User: The target is a DUF306 domain-containing protein from Corynebacterium. Where does my 91-residue minibinder sit on it?

Target sequence: MNRNDFYIGAWGSSEPHQPHLVFADAGAVSGSDGCNRLMGQWTVEDGVITFSQMASTMMYCESADTWLRGAVTAYVQGDVLHIADSEGKEIGTLPKDYTADG

Starting binder: SNYLNSNGEFTPDGLWDAVDEYLKTFKSDDADELYDFIKEQFKEAGVTIKMKKEKGGIAIIRLYRKKTGHLLAKLTVTDNTIIFKFFPEPN

A model of the two together, with the target as the first chain:
């Protein structure tokens, strides 16, 4: 079994102004921080996800908490993706999105 | 190019999609390679494209509307990030 299949799919909410990530095959990740579009790459080693080559737009959104823009690493515990910044501090969580059908 | 609108012109969504394909295809953080890729994709899109390298391994790529000189987009490229800033055009 390919361990990367465990991570593939949607995390968070695709509703407007909500943070979310979609992990895809070949190490691609995309989504939004609730304000700005995100795209980039992901790898996993020993249960730790690392994001790299992350790109985002730069817009101001008065009512959005854009914490997801700071994501550097992550891990899954239960049905929840726990996301940390460059210093290893957890900055937020995204629950698995079981409503996203391909 | 696949990233132009129906009039063969530059759009912000087209630039975003082009960089997305670049990252998926080349898996490279090299600003010169990204710059060359963007130039090729948008060479007939009515834009002028310039890059300036700055201290700290930062590269700035700017796209201008050729006919007016208006700045359309700025990409700030570092070792591990790309930040897009899009600028509205006057009507």
């Amino acid at each position: 079994m390919n361990r990367n299949d465990f991570y593939i799919g949607a995390w968070g909410s695709s509703e407007p102004h909500q943070p979310h990530l979609v992990f895809a095959d070949a190490g691609a990740v995309s989504g939004s921080d609730g304000c700005n579009r995100l795209m980039g790459q992901w790898t996993v080693e020993d249960g730790v996800i690392t994001f790299s080559q992350m790109a985002s737009t730069m817009m101001y959104c008065e009512s959005a908490d854009t914490w997801l823009r700071g994501a550097v690493t992550a891990y899954v515990q239960g049905d929840v993706l726990h996301i940390a910044d460059s210093e290893g501090k957890e900055i937020g969580t995204l629950p698995k999105d079981y409503t996203a059908d391909g | 190019s696949n990233y132009l609108n129906s009039n063969g012109e530059f759009t912000p969504d087209g630039l975003w999609d082009a960089v997305d394909e670049y990252l998926k295809t080349f898996k490279s953080d090299d600003a010169d390679e990204l710059y060359d890729f963007i130039k090729e994709q948008f060479k007939e899109a009515g834009v002028t494209i310039k890059m300036k390298k700055e201290k700290g391994g930062i590269a700035i790529i700017r796209l201008y509307r050729k006919k007016t000189g208006h700045l359309l987009a700025k990409l700030t490229v570092t070792d591990n990030t790309i930040i897009f800033k899009f600028f509205p055009e006057p009507n």

Advisor: It covers two mostly strand segments of the target, R37 to Q41 and S52 to M58. The binder's first helix lies over target M39, while its fourth strand pairs with the backbone of target M54, S56 and M58. All structures and binding outcomes here come from computation, not experiment.

User: Taking the start as the incumbent, is binding lost with the binder changes F84->W and K85->I?

Advisor: Yes, predicted binding declines sharply. On the pairing strand, F84 contacts target M39, A55, S56 and T57, and K85 meets target M58. The mutant has no reliable placement. Tryptophan may be too bulky, but neither change is tested alone.

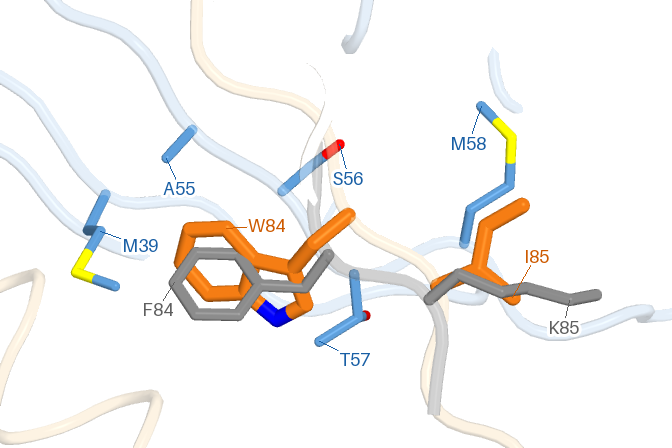
F84->W and K85->I near target M39 and A55 to M58, with old side chains gray, new ones orange and target residues blue. Each close-up shows one of several predicted models, with close polar atoms joined by dashes; the text follows the consensus of the predictions, so the two can differ.

User: How does the L23->W mutant fare against the incumbent?

Advisor: It is predicted to fare worse. Helix residue L23 rests against target Q53, whereas with tryptophan the docking becomes uncertain, perhaps because the double ring lacks room.

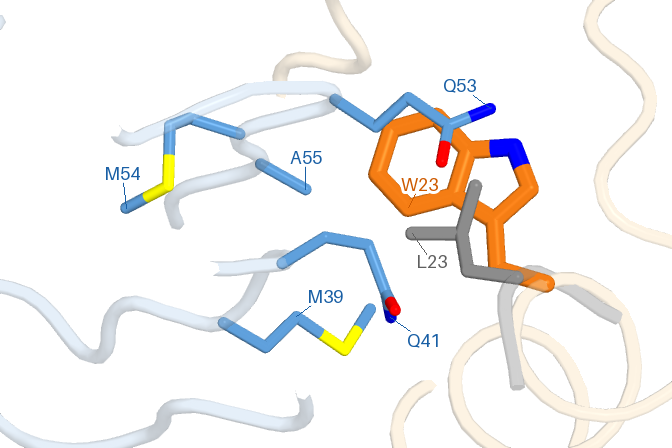
L23->W near target M39, Q41 and Q53 to A55.

User: Should D20->M with I82->L be avoided?

Advisor: Yes, modelled binding drops steeply. Binder D20 lies against target M39, and I82 against target A55 within the strand pairing. No dependable complex emerges. Losing isoleucine's strand-favoring beta branch could matter, though the two effects are inseparable.

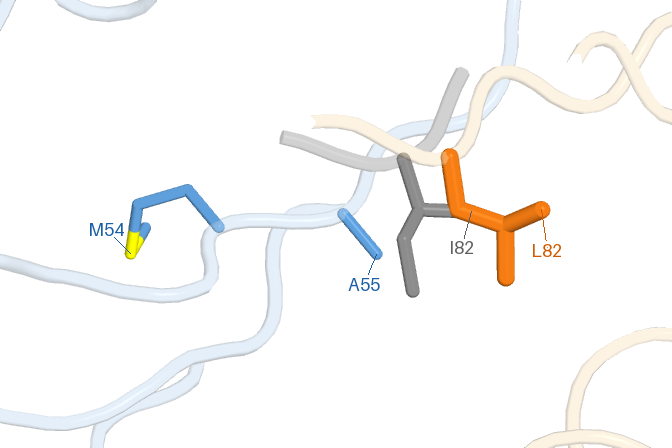
I82->L beside target M54 and A55.

User: Would I82->W make it bind any differently?

Advisor: Yes, it is expected to bind more weakly. The I82 backbone hydrogen-bonds to target M54 and S56. The mutant's placement is uncertain, and a large ring might hold the strands apart.

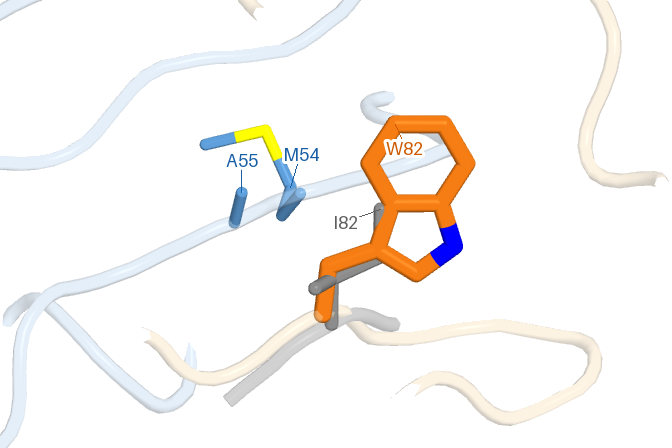
I82->W beside target M54 and A55.

User: What consequence does L23->I have?

Advisor: Predicted binding becomes stronger, making this the incumbent. Leucine contacts target Q53, while isoleucine also reaches M39, G40 and Q41. The two are isomers, so branching nearer the backbone apparently suits the surface around glycine, which has no side chain.

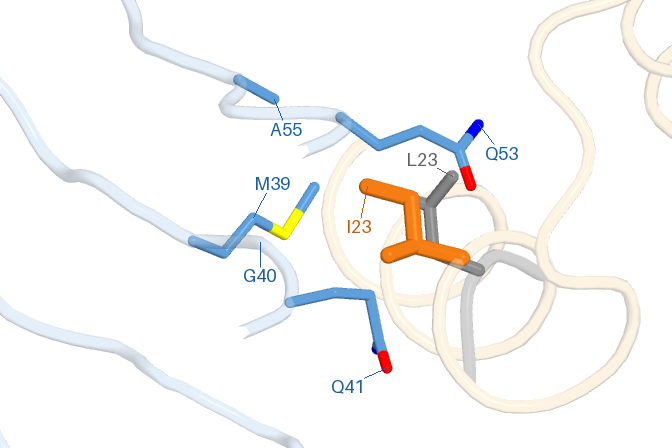
L23->I among target M39, G40, Q41, Q53 and A55.

User: Is binding lost with D20->A and D29->I?

Advisor: No, a large gain is predicted, and both are carried forward. A20 keeps the contact with target M39, and loop residue I29 settles against target Q53, which aspartate only grazes. Elsewhere, binder I23 and K24 leave target Q53 and A28 respectively, and binder N80 loses a backbone bond to Q53. Both changes may spare the cost of burying a charge, but neither earns the credit alone.

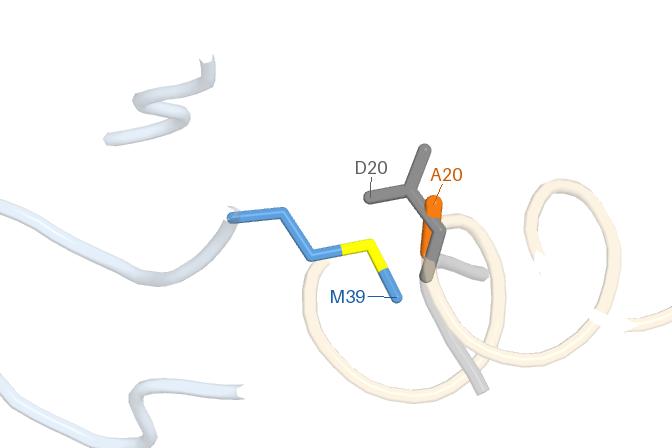
D20->A beside target M39.

User: Briefly, how does W16->L with F84->I fare?

Advisor: Worse than the incumbent, by prediction. Helix residue W16 spans target R37, L38, M39, S56 and T57, while leucine reaches only R37 and T57. I84 keeps its backbone bonds but loses the ring's packing. Binder D17 replaces D13 in a salt bridge to target R37, and binder F86 slips from T57. Reduced surface coverage probably explains the decline.

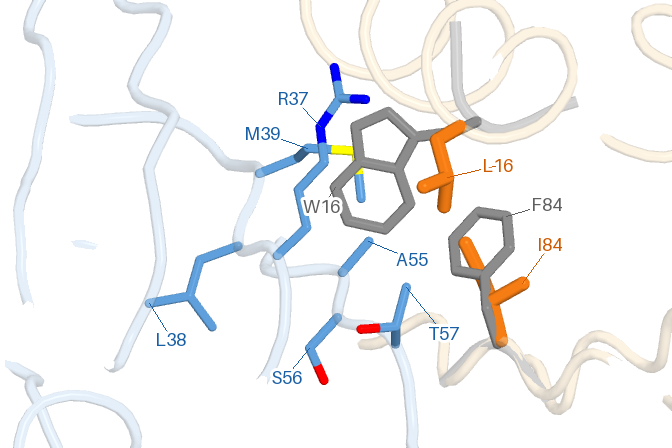
W16->L and F84->I near target R37 to M39 and A55 to T57.

User: Should F26->S with F84->L be avoided?

Advisor: No, the pair boosts computed binding and joins the incumbent. Loop residue F26 has no stable target contact, and serine just brushes target Q53. L84 retains backbone bonds to target S56 and M58 without the ring's packing, while binder W16 gains target A55 and binder K85 gains M58. The interface may settle more snugly, though which change is responsible is unclear.

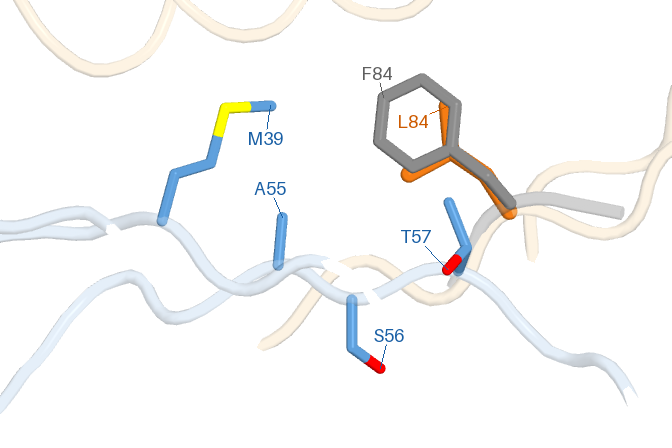
F84->L near target M39 and A55 to T57.

User: Would F86->L leave binding any different?

Advisor: Yes, it is modelled as much weaker. Strand residue F86 only skims target T57, leucine makes no lasting contact, and binder L84 picks up T57. These small shifts do not explain so large a loss.

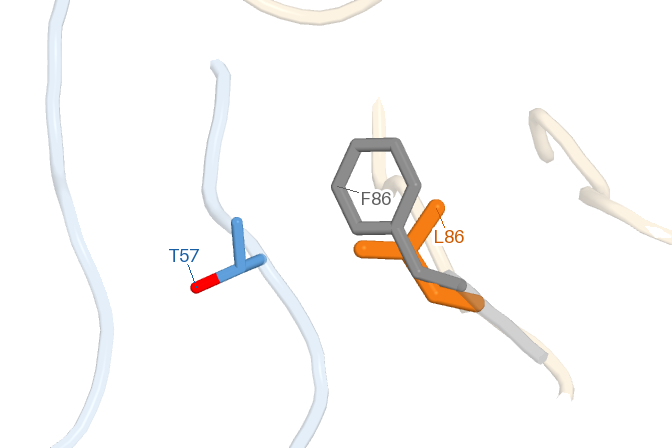
F86->L beside target T57.

User: What do D13->Q and A20->L do to binding?

Advisor: Predicted binding becomes far weaker. The salt bridge from D13 to target R37 gives way to a hydrogen bond, while L20 contacts target M39 as alanine does. Lost charge pairing, crowding at position 20, or both could be responsible.

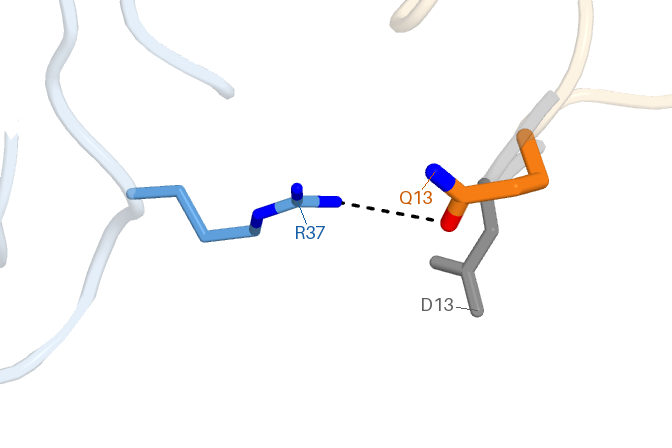
D13->Q beside target R37.

User: Is binding lost with D13->Y and I83->Q?

Advisor: Yes, computed binding declines. Tyrosine scarcely reaches target R37, whereas Q83 preserves isoleucine's contact with target M58. The missing salt bridge is the likelier cause, although it is not isolated.

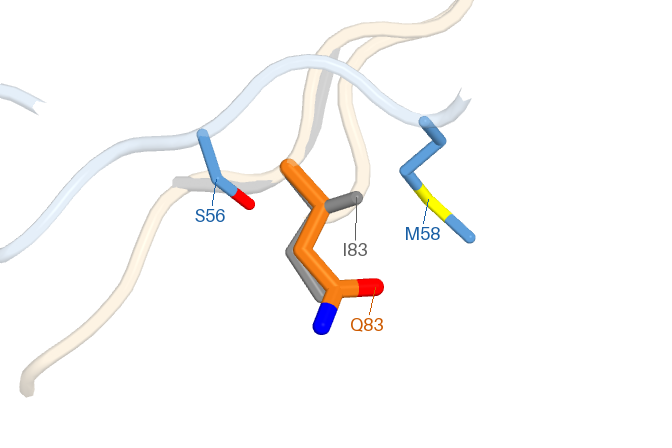
I83->Q near target S56 and M58.

User: How does I23->H with I82->H compare with the incumbent?

Advisor: It fares far worse in the prediction. I23 covers target M39, G40 and Q41, and I82 meets target A55, but the mutant finds no convincing position. Flat, polar rings may substitute poorly for branched hydrocarbon at either site.

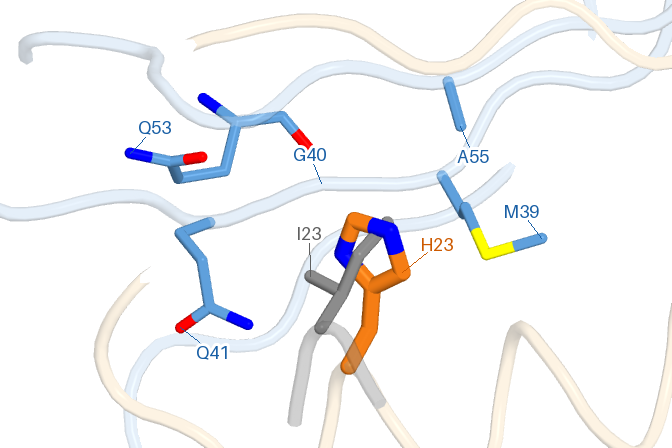
I23->H among target M39, G40, Q41, Q53 and A55.

User: Should K27->N be avoided?

Advisor: Not necessarily; it is predicted to be neutral, and the incumbent stays. Both residues merely graze target Q53 from a loop, so the positive charge seems dispensable.

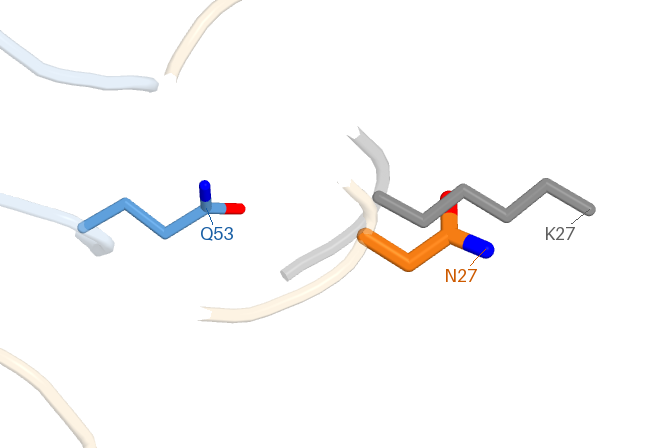
K27->N beside target Q53.

User: Would W16->V with V19->K bind any differently?

Advisor: Yes, far more weakly, by prediction. W16 bridges both target segments and V19 leans on target M39, whereas the mutant cannot be placed reliably. Removing the broad ring and setting a charge beside methionine could each hurt.

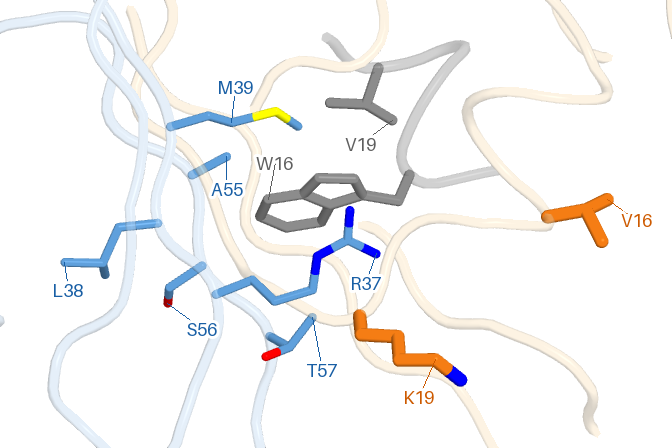
W16->V and V19->K, overlaid on the incumbent's pose, near target R37 to M39 and A55 to T57.

User: What follows from W16->T with F86->T?

Advisor: Modelled binding becomes much weaker. T16 retains only target R37 and M39, and T86 loses the faint touch on target T57. Binder D17 takes R37 from D13, V19 leaves M39, and I23 trades packing on target Q41 for a backbone hydrogen bond to it and contact with A55. The helix seems to shift, though either change may contribute to the loss.

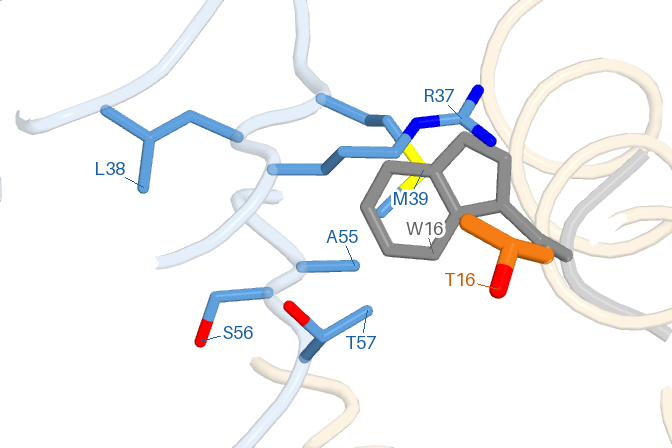
W16->T near target R37 to M39 and A55 to T57.

User: Is binding lost with W16->Q and S26->H?

Advisor: Yes, it is expected to decline. Q16 holds only target R37 and T57. Binder D17 again displaces D13, and V19 loses target M39. The backbones of H26 and I23 gain hydrogen bonds to target Q41, and I23 reaches target A55, but these apparently cannot make up for tryptophan's coverage.

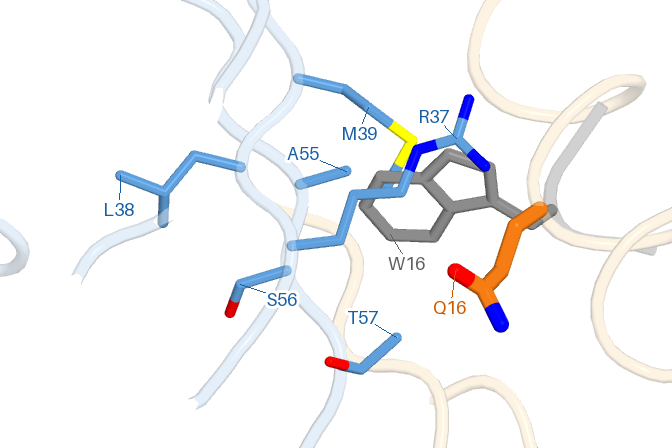
W16->Q near target R37 to M39 and A55 to T57.

User: How does K27->S fare?

Advisor: About equally in predicted binding, so the incumbent remains. Serine, like lysine, hardly meets target Q53, and a new hydrogen bond from the binder's S26 backbone to Q53 brings no evident benefit.

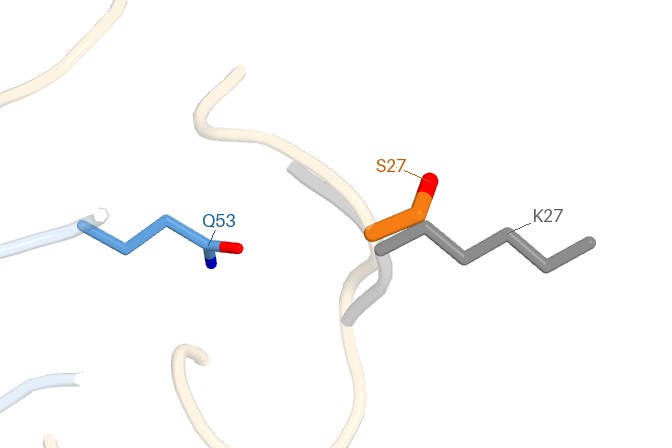
K27->S beside target Q53.

User: Which design ranks highest overall?

Advisor: The incumbent carrying D20->A, L23->I, F26->S, D29->I and F84->L. It has a confidently modelled interface and is predicted to bind far better than the start.

Its sequence: SNYLNSNGEFTPDGLWDAVAEYIKTSKSIDADELYDFIKEQFKEAGVTIKMKKEKGGIAIIRLYRKKTGHLLAKLTVTDNTIILKFFPEPN

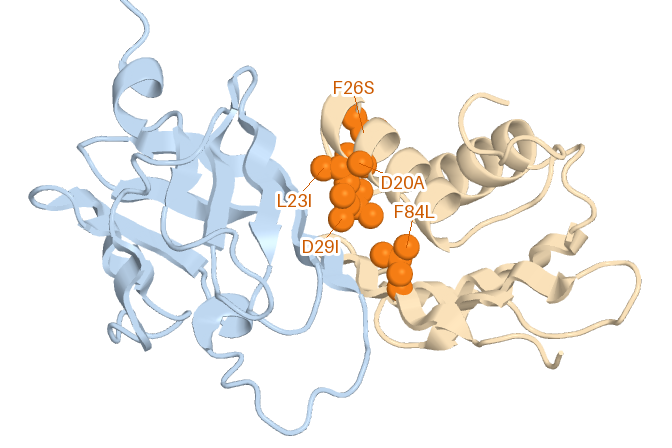
The whole final complex, with the target pale blue, the binder pale orange and side chains that differ from the start as orange spheres.

User: What does this target want from a binder?

Advisor: The predictions favor a paired strand beside a closely fitting helix. Binder N80, I82 and L84 form backbone bonds along target Q53, M54, S56 and M58, while binder I83 and K85 flank M58. Isoleucine appears to suit position 82, and leucine suffices at 84.

On the helix, they favor an acid at 13 for target R37, tryptophan at 16 to span both segments, and compact nonpolar residues around target M39: V19, A20 and I23. In the loop, nonpolar I29 sits against target Q53, and position 27 tolerates smaller polar residues.

They disfavor tryptophan at 23 or 82, smaller residues at 16, and leucine in place of F86, despite that ring's slight contact. The preferences at 13, 16, 19, 20, 29 and 84 rest on paired changes and are less certain.